Side-chain edits in a minibinder for a Marinobacter exonuclease

The target was an exonuclease from Marinobacter, with this sequence: MYILDIQASGTGAESYPAEIAWCRMDGSESYSTLINPDSVDGWKAWSHHAARYGLTRQECCERGDTVAYVARRVGDLLKDYPVYSESPIQDQQWLDKLFMSAGKRCPAKLVSIEHAVPSPRRLELHRYLMARRDEHNAAANSLLLARAIRQIKGTATPRSRNQSALSSPFKWLKGFSFVT

The starting design was a minibinder of 67 residues: MRDFYRFMYELFEAAYEKLRGNPELILQFFRALRQLQRDYGDYDKEYQEDAKRIARKLFDEFARRAR

All structures and effects on binding were predicted by computer, and none was measured.

Variant 1. We begin in the binder's first helix, with R to S at position 6. The arginine had no consistent contact with the target. With serine, the design was less likely to bind, by the model, so the starting design remained the parent sequence, the one on which edits were made. The variant could not be placed reliably on the target, and the contacts offered no explanation.

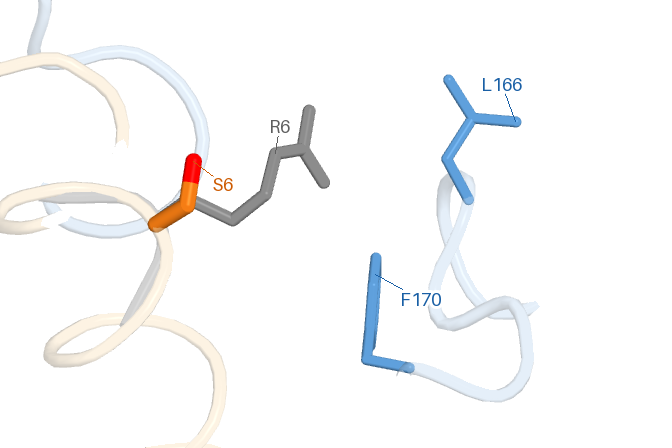
R to S at position 6, overlaid on the parent's pose, with the old side chain gray, the new one orange and target L166 and F170 blue. The close-ups each come from a single predicted structure, whose polar contacts are dashed; only those that persist from model to model count as bonds in the text.

Variant 2. Next came P to D at position 23, in the second helix, where the proline had no regular partner on the target. Predicted binding was essentially unchanged, and the edit was not kept. The aspartate rested against target L123 and the binder shifted, bringing its Y9 against target F176 while its R2 lost a salt bridge to target D134. Gains and losses may have cancelled.

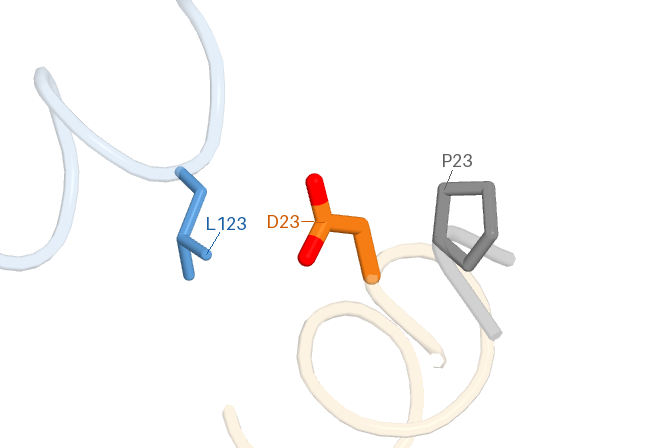
P to D at position 23, with target L123.

Variant 3. Back in the first helix, the edit was R to L at position 6, replacing the same arginine without a lasting contact. The modelled interaction got weaker, and no dependable binding arrangement emerged. Since neither a small polar residue nor a hydrophobic one could stand in, arginine's charge or length may have mattered indirectly.

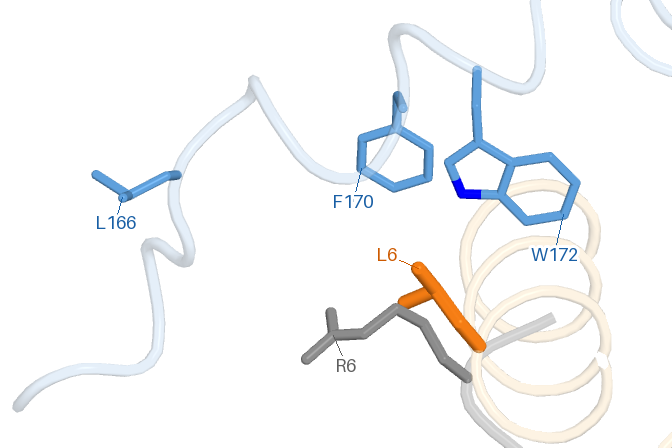
R to L at position 6, with target L166, F170 and W172.

Variant 4. Now consider Q to Y at position 37, in the second helix, where the glutamine only grazed target M130 and R133. This variant was expected to be a weaker binder and was set aside. Its placement was too uncertain to interpret, though a rigid ring may have fitted poorly where a flexible amide had been.

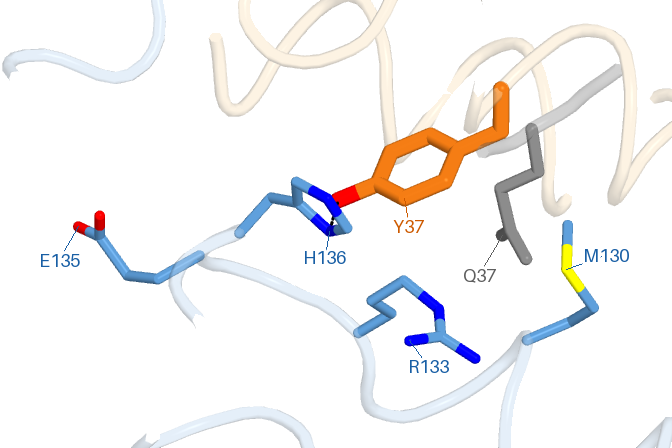
Q to Y at position 37, with target M130, R133, E135 and H136.

Variant 5. In the same helix, F to Y at position 30 added a hydroxyl to a ring that lay against target H126 and M130. The modelled interface improved greatly, and this became the parent sequence. Tyrosine preserved the packing and formed hydrogen bonds to target E86 and R133. The binder also shifted, so that its M1 met target R132 and D134 and its R2 backbone bonded to that aspartate. The likely lesson was that this site offered polar partners that phenylalanine could not use.

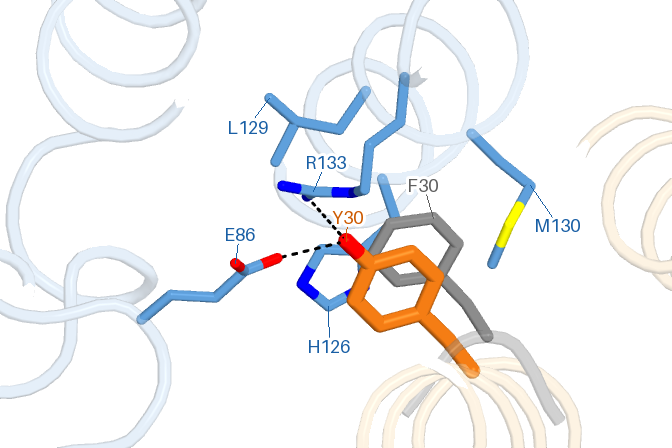
F to Y at position 30, with target E86, H126, M130 and R133.

Variant 6. On that new parent came M to V at position 8, in the first helix, where the methionine just brushed target M130. The modelled interaction got weaker. Valine did settle against target M130, and binder F7 and E10 reached target W172, but some of the new contacts at the binder's N terminus disappeared. Valine's branched side chain is less suited to a helix, which may have outweighed the added contacts.

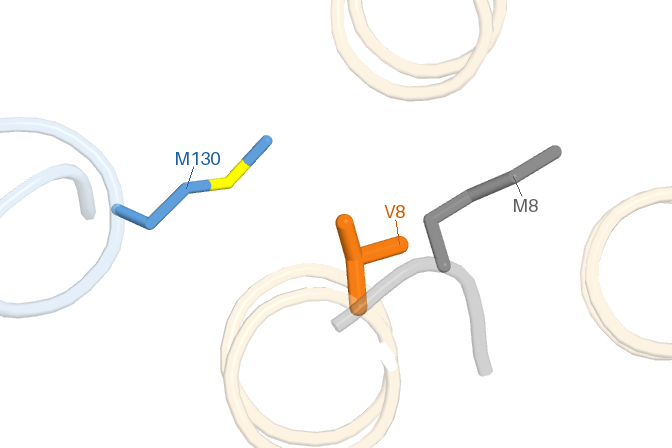
M to V at position 8, with target M130.

Variant 7. The edit Q to N at position 35 shortened a second-helix side chain that hydrogen bonded to target Q90. By the model, the result was far less likely to bind. Asparagine found no stable partner, and binder R38 lost its salt bridge to target D5 and its hydrogen bond to target Q90, although binder Y47 picked up target H48. The amide probably needed glutamine's reach to hold this polar network together.

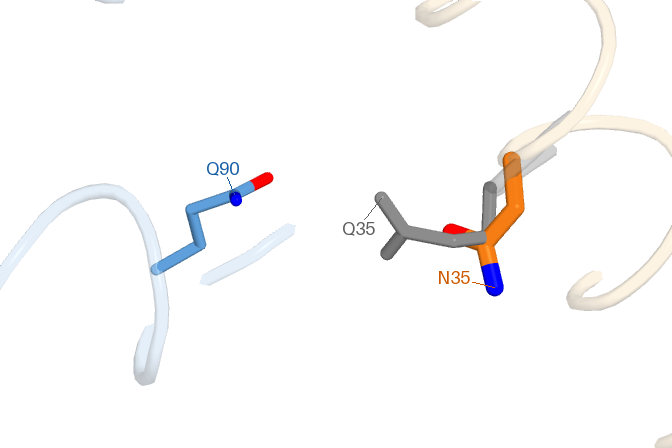
Q to N at position 35, with target Q90.

Variant 8. Next door was R to N at position 34. The arginine formed a salt bridge with target E86 and lay against target R133, despite their like charges. The modelled interface deteriorated sharply. Asparagine turned to other partners, hydrogen bonding to target H126 and touching target M130, while the binder's N terminus lost contacts with target R132 and D134. The long reach to an acidic partner was apparently worth more than any relief from repulsion.

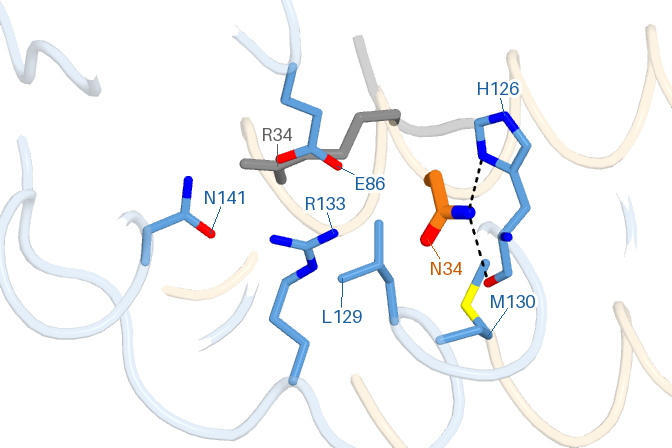
R to N at position 34, with target E86, H126, M130 and R133.

Variant 9. In the loop after the second helix, D to G at position 42 removed a side chain that leaned on target H136. The design was about as likely to bind as before, by the model, and the parent sequence stayed. Glycine only skimmed the target, binder Y5 gained contact with target E135, and binder Y30 lost its hydrogen bond to target R133. The aspartate seemed to contribute little overall.

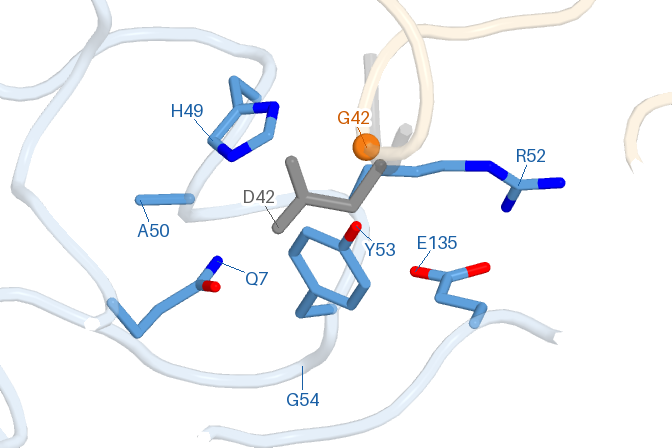
D to G at position 42, with target H49, R52, Y53 and E135.

Variant 10. Here P to D at position 23 returned, now with tyrosine at binder position 30 and the proline lightly touching target L123. The modelled interaction got stronger, and the edit was carried forward. Aspartate again packed against target L123, while binder F12 lost contact with target H126, which hardly explained the gain. An acidic residue can stabilize the start of a helix, and the nearby target arginines may have suited it. Whatever the cause, the benefit depended on the background, since the same edit had earlier been neutral.

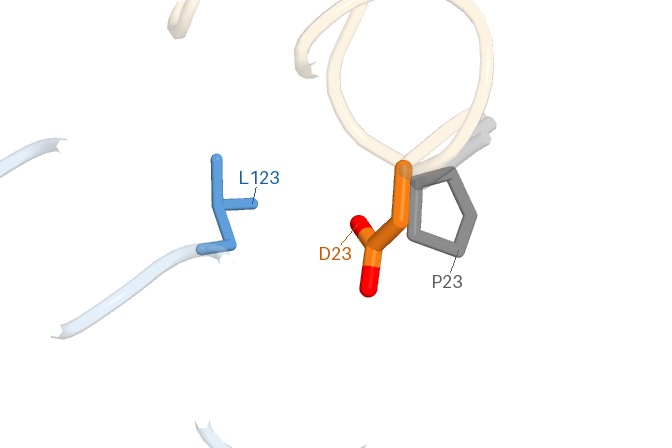
P to D at position 23, with target L123.

Variant 11. In the first helix, Y to E at position 16 replaced a ring that lay across target L123 and R127. The variant was expected to be a weaker binder. Glutamate formed a salt bridge with target R127 but gave up L123, and binder Q37 lost a hydrogen bond to target R133. The new charge pair probably could not replace the broad surface of the ring.

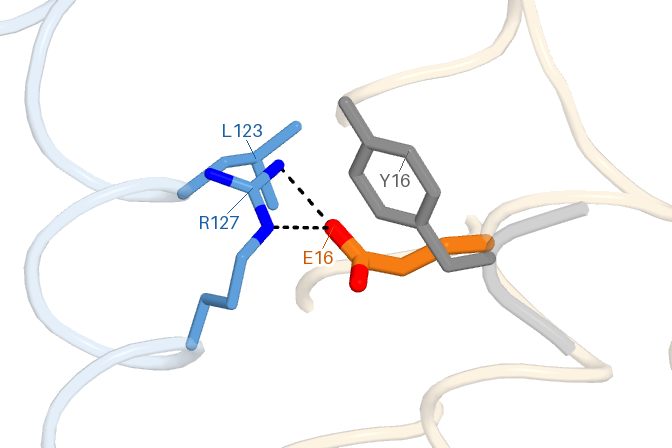
Y to E at position 16, with target L123 and R127.

Variant 12. The edit Q to E at position 37 put a charge on a side chain that, in this parent, hydrogen bonded to target R133. The modelled interaction got much weaker. You might have expected a salt bridge, but glutamate made only glancing contact with target M130 and R133. The binder shifted and lost N-terminal contacts with target R132 and D134, suggesting that the neutral amide better suited the parent's arrangement.

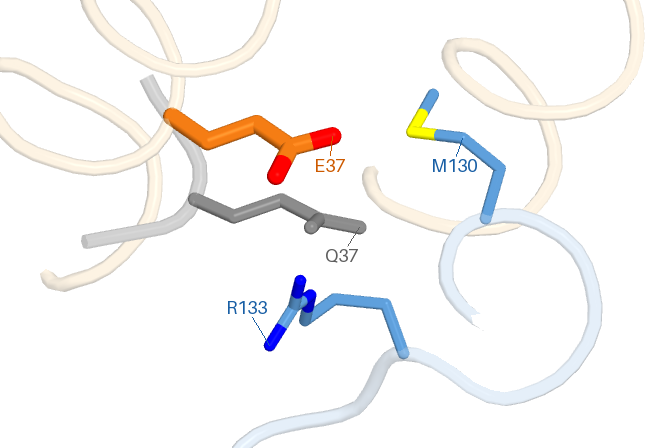
Q to E at position 37, with target M130 and R133.

Variant 13. With Q to I at position 37, the same hydrogen-bonding partner of target R133 became hydrophobic. This design was much less likely to bind, by the model. Isoleucine packed against target M130 and R133, but the binder again moved and lost the same N-terminal contacts. Aromatic, acidic and branched replacements had all fallen short, so glutamine's combination of shape and neutral polarity probably mattered.

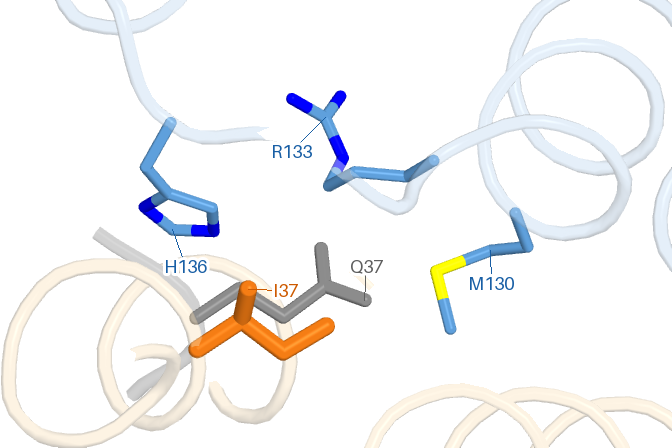
Q to I at position 37, with target M130, R133 and H136.

Variant 14. Returning to the loop, D to K at position 42 reversed the charge of the residue resting on target H136. The modelled interface deteriorated. Lysine hydrogen bonded to target Q7 and lay against target E135, while binder Q37 lost its bond to target R133. Because glycine had been tolerated, the cost more likely came from lysine's length or positive charge than from losing aspartate.

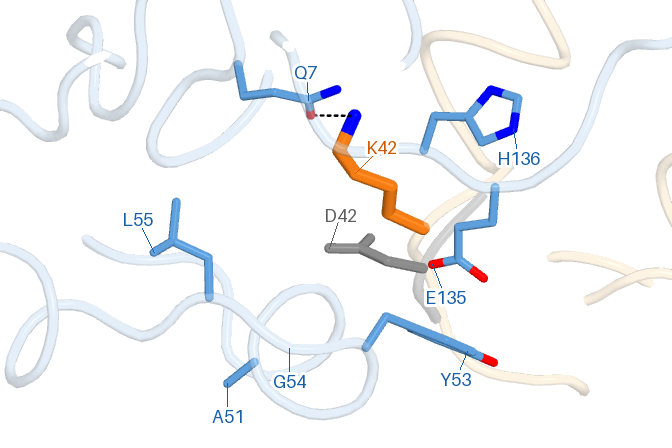
D to K at position 42, with target Q7, E135 and H136.

Variant 15. Beside it came Y to Q at position 43. The tyrosine hydrogen bonded to the backbone of target S47 and nestled against H48 and A50 in the same target loop. The result was expected to be a far weaker binder. Glutamine bonded to target R52 instead, the binder shifted, and its R38 lost both a salt bridge to target D91 and packing against target S87. The ring may have anchored this end of the interface.

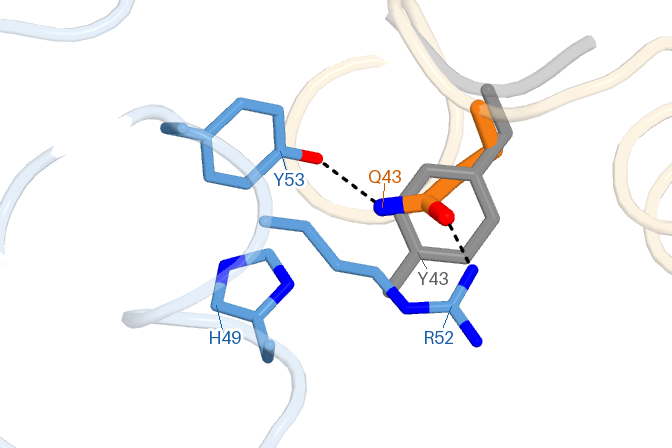
Y to Q at position 43, with the parent overlaid on the variant's pose, beside target H49, R52 and Y53.

Variant 16. In the second helix, Y to Q at position 30 replaced a tyrosine that hydrogen bonded to target E86 and lay against target H126 and M130. The modelled interface improved, and the edit was kept. Glutamine retained the packing and hydrogen bonded to target H126. Binder E24 gained a salt bridge with target R122, while binder Q37 lost its bond to target R133, so that bond was evidently not essential. Position 30 seemed to reward packing combined with hydrogen bonding, with no need for a ring.

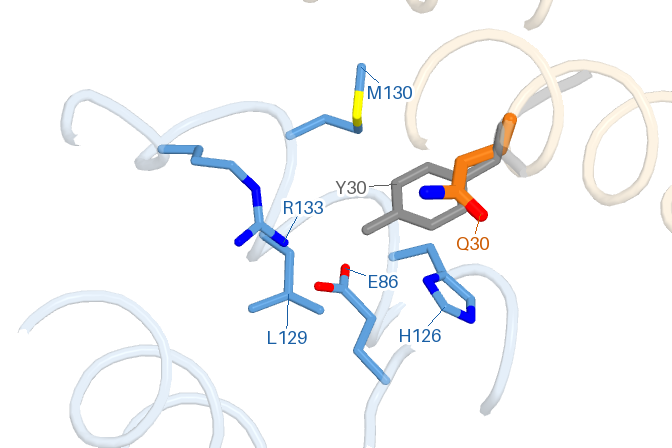
Y to Q at position 30, with target E86, H126, M130 and R133.

That variant ranked best overall. It differed from the start only by D23 and Q30, had a confidently predicted interface, and was expected to be a much stronger binder. Its sequence was: MRDFYRFMYELFEAAYEKLRGNDELILQFQRALRQLQRDYGDYDKEYQEDAKRIARKLFDEFARRAR

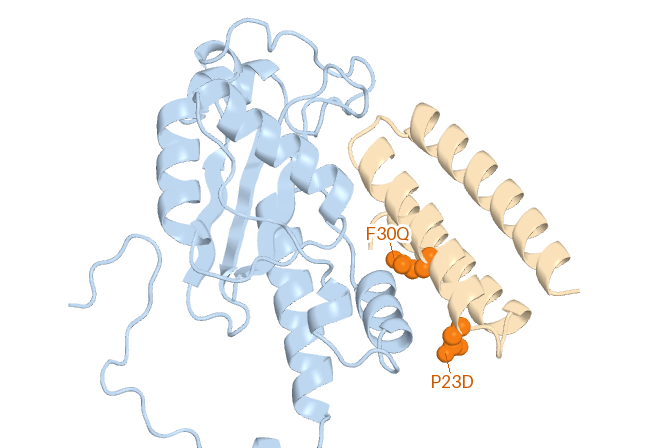
The whole final complex, with the target pale blue, the binder pale orange and the side chains changed at positions 23 and 30 as orange spheres.

So what did this target want from a binder? Along the target helix bearing L123, H126, R127 and M130, the predictions favored packing with some polarity. At binder position 30, glutamine ranked above tyrosine, and tyrosine far above phenylalanine. Tyrosine was preferred to glutamate at position 16, and aspartate to proline at position 23 once position 30 could form hydrogen bonds.

Further along the binder, the predictions favored long polar side chains: R34 for target E86, Q35 for target Q90, and a neutral Q37 near target R133. Binder R38 paired with target D5 and D91, though it was never edited itself. In the binder's loop, tyrosine was strongly preferred to glutamine at position 43, while position 42 tolerated glycine.

The predictions argued against shortening binder positions 34 or 35, replacing Q37, or putting lysine at 42 or valine at 8. They also favored keeping binder R6, despite its lack of a clear partner. Several variants made new contacts and were still predicted to bind more weakly, so a new contact had to be weighed against those it displaced.